The binder covers a surface of helices, strands and loops on an integron-associated effector binding protein domain-containing protein from Bacilli. Exposed aromatic side chains lie there among glycines, small polar residues and a few charges. All structures and binding outcomes described here are computed, and none has been measured experimentally.

Target sequence: MSVYTLEEKDAFTVLGFGTELTSNYTDYMGIAKEKADFWAKVTTDGTLEKLKALADDSFVFAVNEAYDNKMMYYVGVLTNETLPDATRVIQFPKGTYVVVKGDAATAEELKDTLTSLAFGQALVEEQNYEYVGGPNAAVEMGTHDGKFFGEMWIPVVEK

Starting design, a 65-residue minibinder: MTIEERVKDLEEVSSGLDEPPRSWLMERINKFKDNVDSIEDKNRELYGIKEMATFHIKENDKAHQ

The binder's first helix lies against target Tyr25 and Thr26, and its second meets Leu123, Val124 and Glu130. Its third makes most of the contacts, running from the target's Val132–Gly134 loop past Phe119 to Tyr28. Mutations always refer to the binder, and each variant is built on and compared with the best design so far.

The first variant, Y47L with F55E, is predicted to bind far worse than the starting design. Tyr47 originally rests on target Ala66, Asn69, Lys70 and Met71 and hydrogen bonds to Asn69, while Phe55 covers target Thr115, Ser116, Phe119 and Gly120. With both rings gone, no reliable binding mode emerges, and the pair cannot show which loss matters more.

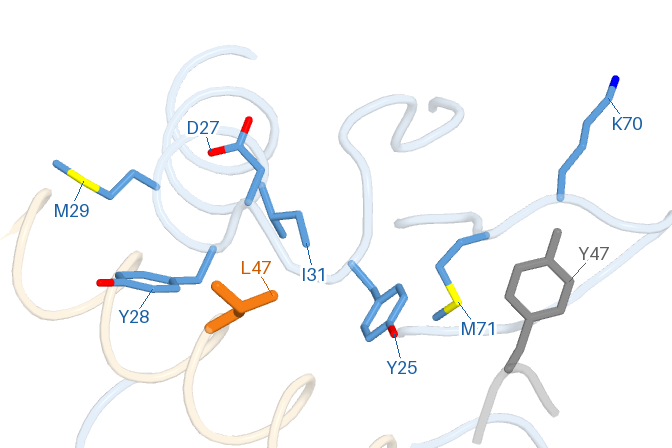
Y47L overlaid on the earlier pose near target Lys70 and Met71, with the old side chain gray, the new one orange and target residues blue. Only one of the repeated predictions is pictured each time, with dashes for its possible hydrogen bonds; the text counts only contacts that most of the models share.

F55E alone is also a much poorer predicted binder. The placement of the binder is again uncertain, so this mutation suffices to disrupt the model. A carboxylate probably cannot replace a ring that lies flat against the target helix at Phe119 and Gly120, where it would lose water without gaining a countercharge.

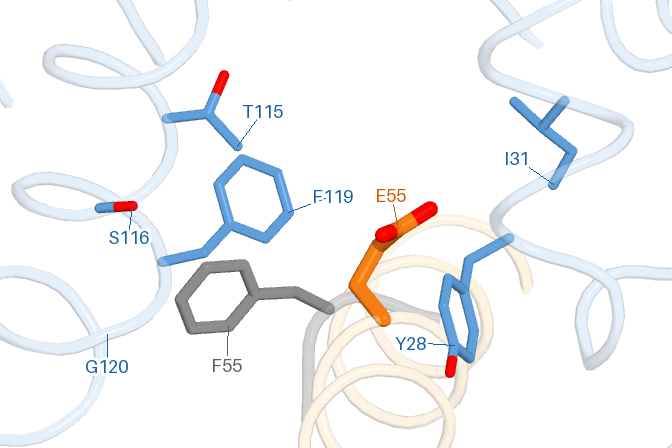
F55E overlaid on the earlier pose beside target Thr115, Ser116, Phe119 and Gly120.

M52L scores above the starting design and becomes the best design so far. Leucine touches target Phe119 and Tyr131 just as methionine does, although binder Tyr47 loses a hydrogen bond to target Asn69. The branched, less flexible side chain may fit these rings at a smaller conformational cost.

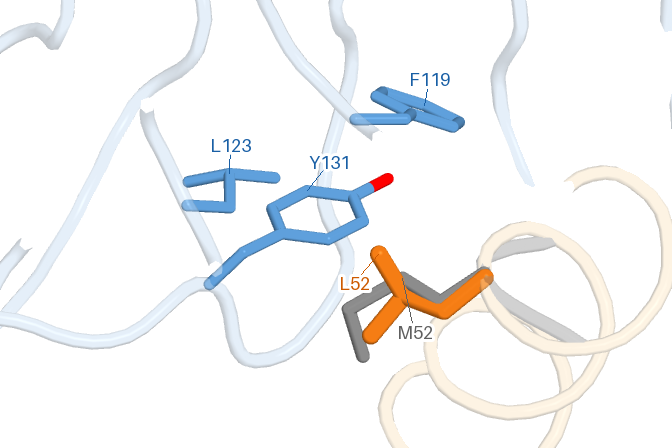
M52L with target Phe119, Leu123 and Tyr131.

Predicted binding is much weaker with A53W. Both residues touch target Tyr25, but with tryptophan the contacts shift elsewhere. Binder Ile49 and Glu51 gain partners, whereas Val13 leaves target Thr26 and Arg44 loses its hydrogen bond to target Val132. The bulky indole seems to push the binder out of position.

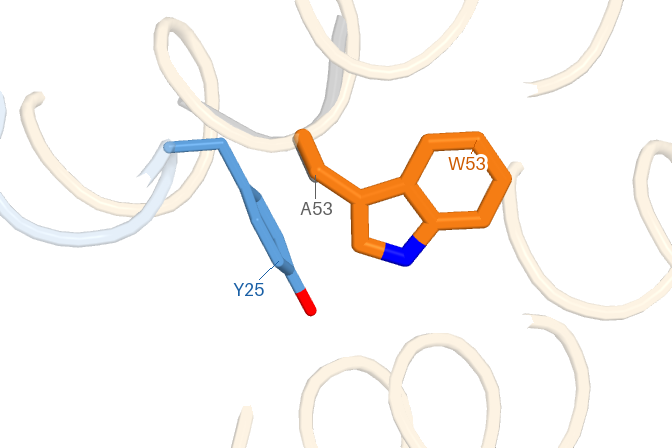
A53W beside target Tyr25.

The combination of W24F and I57V is a better predicted binder, and both mutations are carried forward. Phe24 keeps tryptophan's contacts with target Leu123 and Val124. Val57 retains target Tyr28 but no longer reaches Tyr25 or Thr26, and binder His56 gains a hydrogen bond to the backbone of target Phe119. Smaller side chains may let the helices settle, though this variant cannot separate their contributions.

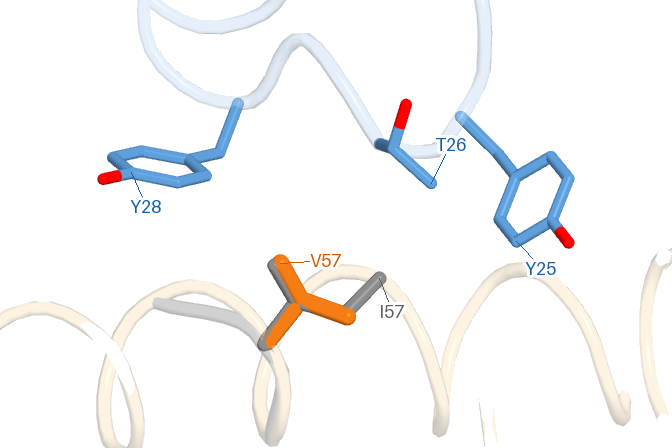
I57V with target Tyr25, Thr26 and Tyr28.

R28E is predicted to be strongly deleterious. Arg28, on the binder's second helix, forms a salt bridge with target Glu130 and a hydrogen bond to the backbone of Tyr131. Glutamate can supply neither and would probably repel Glu130. The variant has no well-defined docking position.

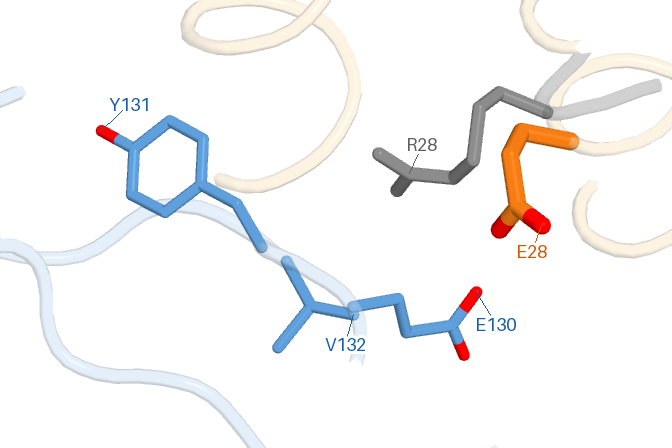
R28E overlaid on the earlier pose near target Glu130, Tyr131 and Val132.

V13H scores below the best design so far. Valine rests against target Tyr25 and Thr26, whereas histidine keeps Thr26 and trades the Tyr25 packing for a hydrogen bond. The backbone of binder Asp9 also bonds to Tyr25. Nonpolar contact with this ring appears to be worth more than the added polar interactions.

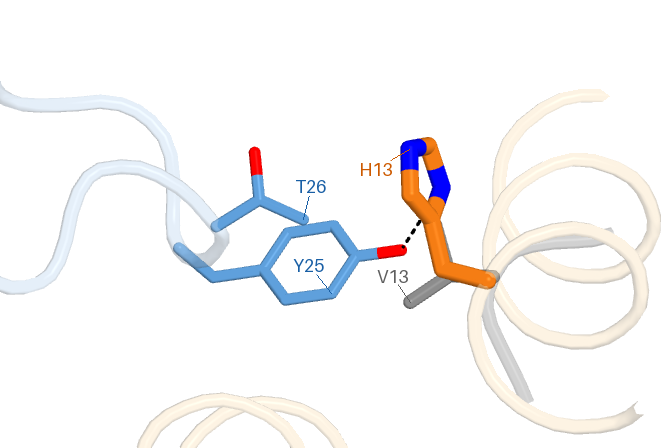
V13H with target Tyr25 and Thr26.

D61N is predicted to be neutral and is not retained. Near the end of the binder's third helix, asparagine still touches target Tyr28 but lacks aspartate's hydrogen bond to it. That bond, probably exposed to competing water, seems to contribute little.

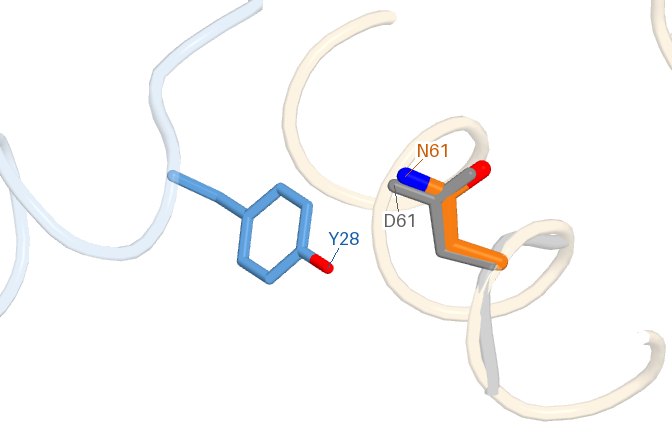
D61N beside target Tyr28.

A variant carrying N43L and F55D is predicted to bind far worse. Asn43 only grazes target Asn69, while Phe55 covers the helix around target Phe119, and the new complex cannot be modelled reliably. The resemblance to F55E makes the acid at position 55 the likelier cause, although N43L is not tested alone.

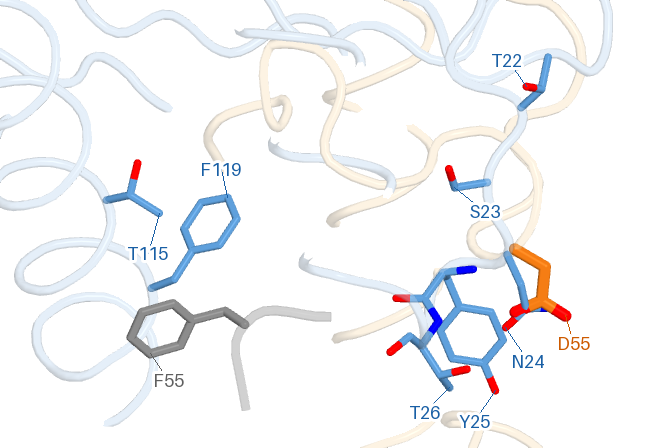
F55D overlaid on the earlier pose, with target Thr22 to Thr26, Thr115 and Phe119.

With A53M, predicted binding is weaker. Methionine maintains alanine's contact with target Tyr25, but the neighboring binder Thr54 loses its packing against that ring. Together with A53W, this suggests that the site has little spare room, with the bulkier replacement costing more.

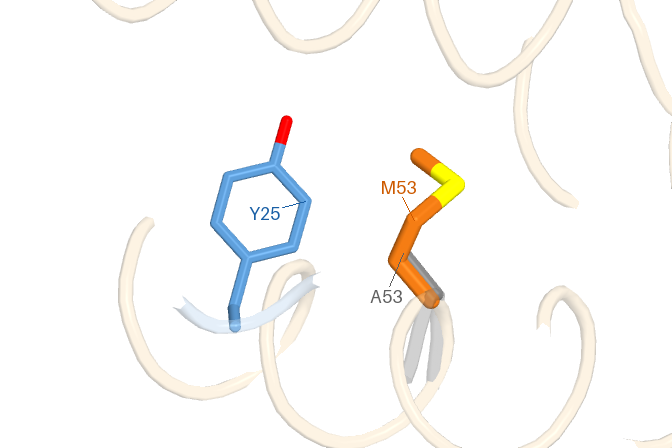
A53M beside target Tyr25.

T54N leaves predicted binding about the same, so threonine stays. Asparagine preserves the hydrogen bond to the backbone of target Tyr25 but gives up packing on Tyr25 and Tyr28, and binder Glu51 loses packing on target Met71 and Tyr131. The shared hydrogen bond may be what this position chiefly supplies.

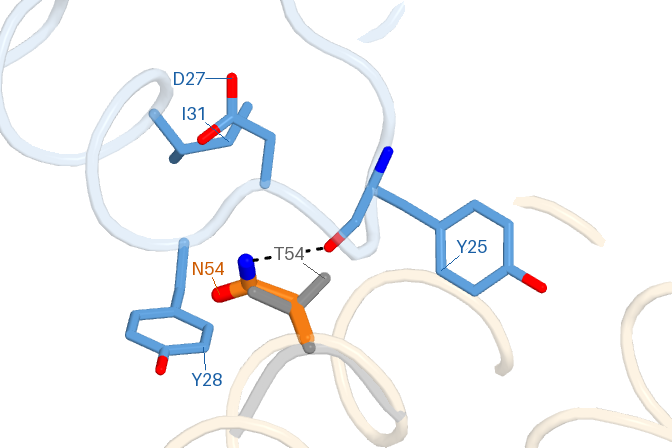
T54N with target Tyr25, Asp27, Tyr28 and Ile31.

R28V together with Y47A scores far below the best design so far, and the binder finds no dependable orientation. Valine cannot reproduce arginine's bonds to target Glu130 and Tyr131, and alanine is too short to span target Ala66 to Met71 as tyrosine does. Either loss could be responsible.

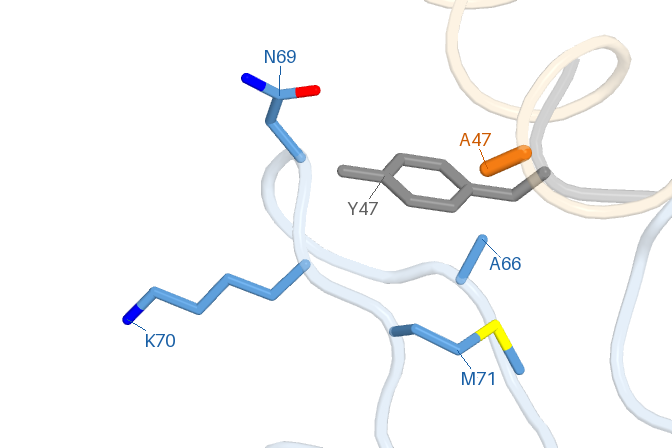
Y47A overlaid on the earlier pose near target Ala66, Asn69, Lys70 and Met71.

Pairing L52M with F55M gives a much poorer predicted binder. Met52 keeps target Phe119 but exchanges Tyr131 for Leu123, while Met55 keeps Thr115, Ser116 and Phe119 but misses Gly120. Binder Arg44 and Glu51 also lose contacts. Flexible chains may fill this patch less well than leucine and a flat ring, but since the pair undoes the favorable M52L, the cost of F55M itself is uncertain.

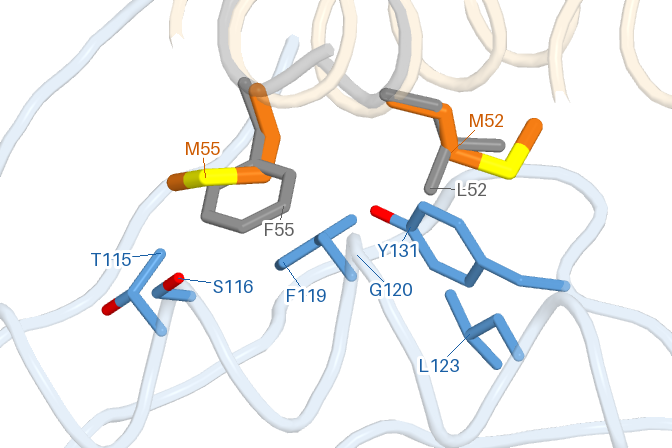
L52M and F55M with target Thr115, Ser116, Phe119, Gly120, Leu123 and Tyr131.

For R28M, predicted binding is much weaker. Methionine only brushes target Tyr131, and arginine's salt bridge and hydrogen bond are gone. Binder Lys31 also stops packing on target Glu130 and comes near the like-charged target Lys159. A long side chain is apparently insufficient here without the charged tip.

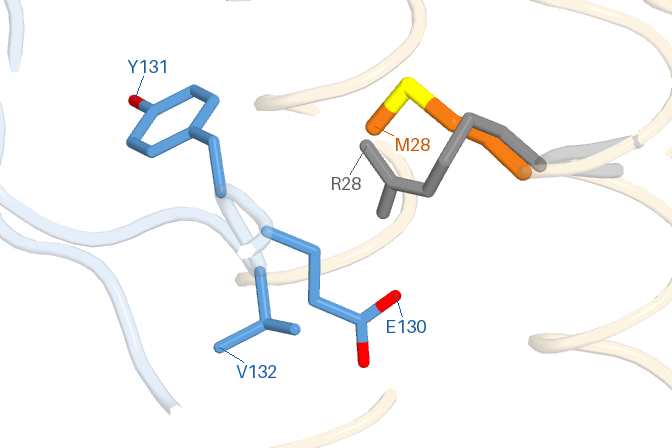
R28M with target Glu130, Tyr131 and Val132.

F24W combined with R44K is predicted to be highly deleterious. The restored tryptophan touches target Leu123 and Val124 as phenylalanine does, but binder His56 loses its bond to target Phe119. Lys44 stays against target Gly133 and Gly134 without arginine's hydrogen bond to the Val132 backbone. This variant alone cannot assign the loss to either mutation.

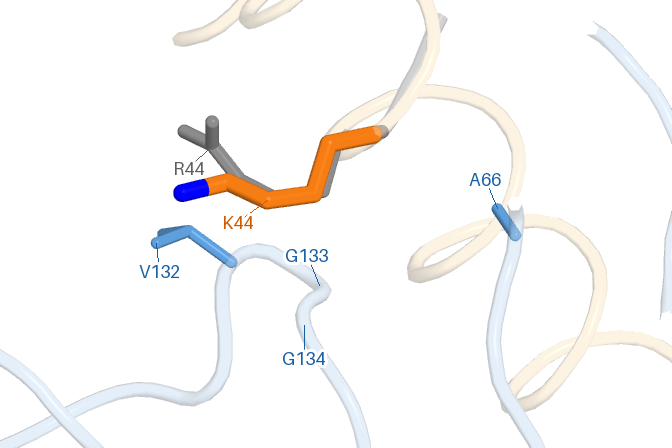
R44K with target Ala66, Val132, Gly133 and Gly134.

K58V is a poorer predicted binder. Valine still touches target Tyr28, but binder Thr54 and Val57 both lose that ring, and Tyr47 loses target Lys70. New contacts with target Asn69 and Thr26 do not appear to compensate. Lysine's long aliphatic stem may suit both the tyrosine and the binder helix better than a β-branched side chain.

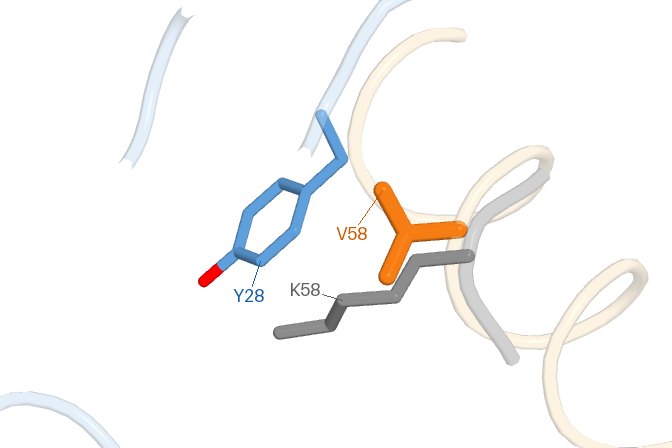
K58V beside target Tyr28.

R28D scores far below the best design so far, with no trustworthy model of the complex. Like glutamate, aspartate removes the bonds to target Glu130 and Tyr131 and would set one acid against another. Shortening the acidic side chain brings no evident relief.

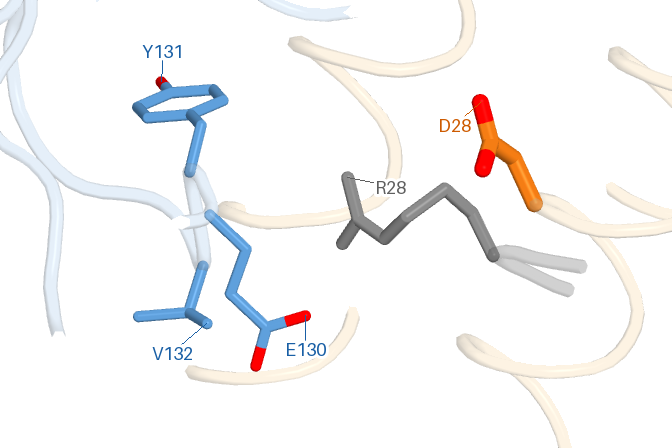
R28D with target Glu130, Tyr131 and Val132.

The variant with R28A and E45K is predicted to bind worse. Ala28 has no consistent contact with the target, while Lys45 rests on target Val132 as glutamate does. The drop is smaller than for the other replacements of Arg28. Lys45 might restore some positive charge near this acidic loop, but the contacts do not establish that.

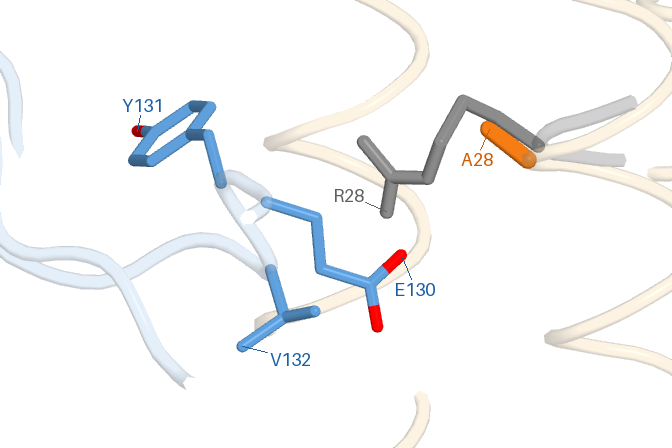
R28A with target Glu130, Tyr131 and Val132.

R44K on its own is predicted to be beneficial and is kept. Lysine lies against target Gly133 and Gly134 and lacks the hydrogen bond to Val132, so the contacts do not explain the gain. Because this variant differs from the F24W and R44K pair only at position 24, that pair's large loss points to tryptophan, at least alongside Lys44.

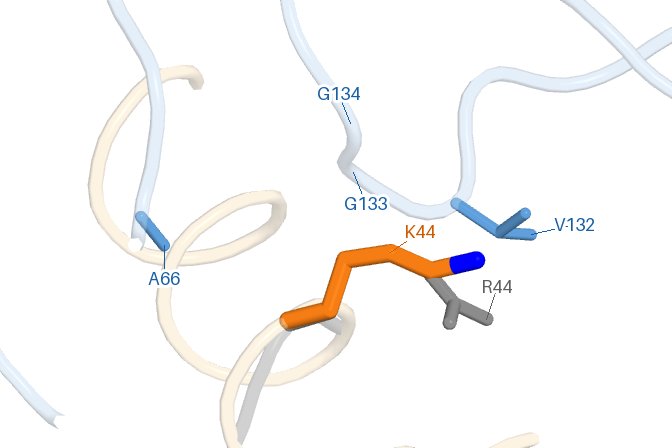
R44K beside target Ala66 and the Val132–Gly134 loop.

This last variant is the best design overall. It carries W24F, R44K, M52L and I57V, has a confidently modelled interface, and is predicted to bind far better than the starting design.

Final design: MTIEERVKDLEEVSSGLDEPPRSFLMERINKFKDNVDSIEDKNKELYGIKELATFHVKENDKAHQ

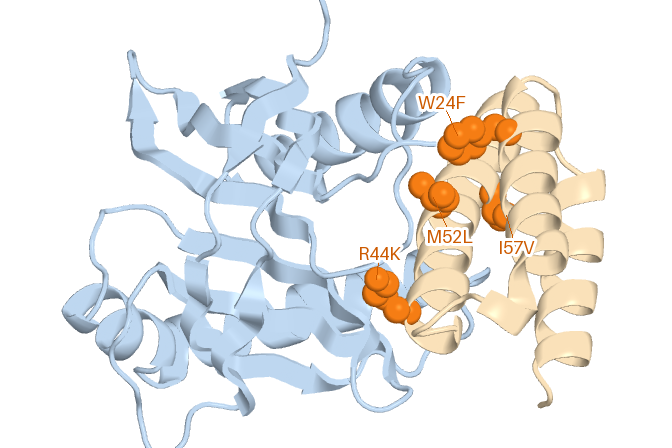
The final complex, with the target pale blue, the binder pale orange and side chains that differ from the start as orange spheres.

Against this target, the predictions favor a binder with phenylalanine at position 55, lying across target Phe119 and Gly120, and arginine at 28, pairing with target Glu130 and the Tyr131 backbone. Acids at either position are strongly disfavored, as is methionine at 28. Tyr47 makes broad contact around target Asn69, although its importance is never tested alone.

Around these anchors, the predictions prefer compact nonpolar side chains: leucine at 52 against target Phe119 and Tyr131, phenylalanine rather than tryptophan at 24 against Leu123 and Val124, and valine at 13 and alanine at 53 against Tyr25. Lysine is favored at 44, beside the target's glycine pair, and at 58, along target Tyr28, where Val57 is also accommodated. Positions 54 and 61 tolerate asparagine. Extra bulk at 53, histidine at 13 and valine at 58 all weaken predicted binding, and a close fit often appears to matter more than an additional hydrogen bond.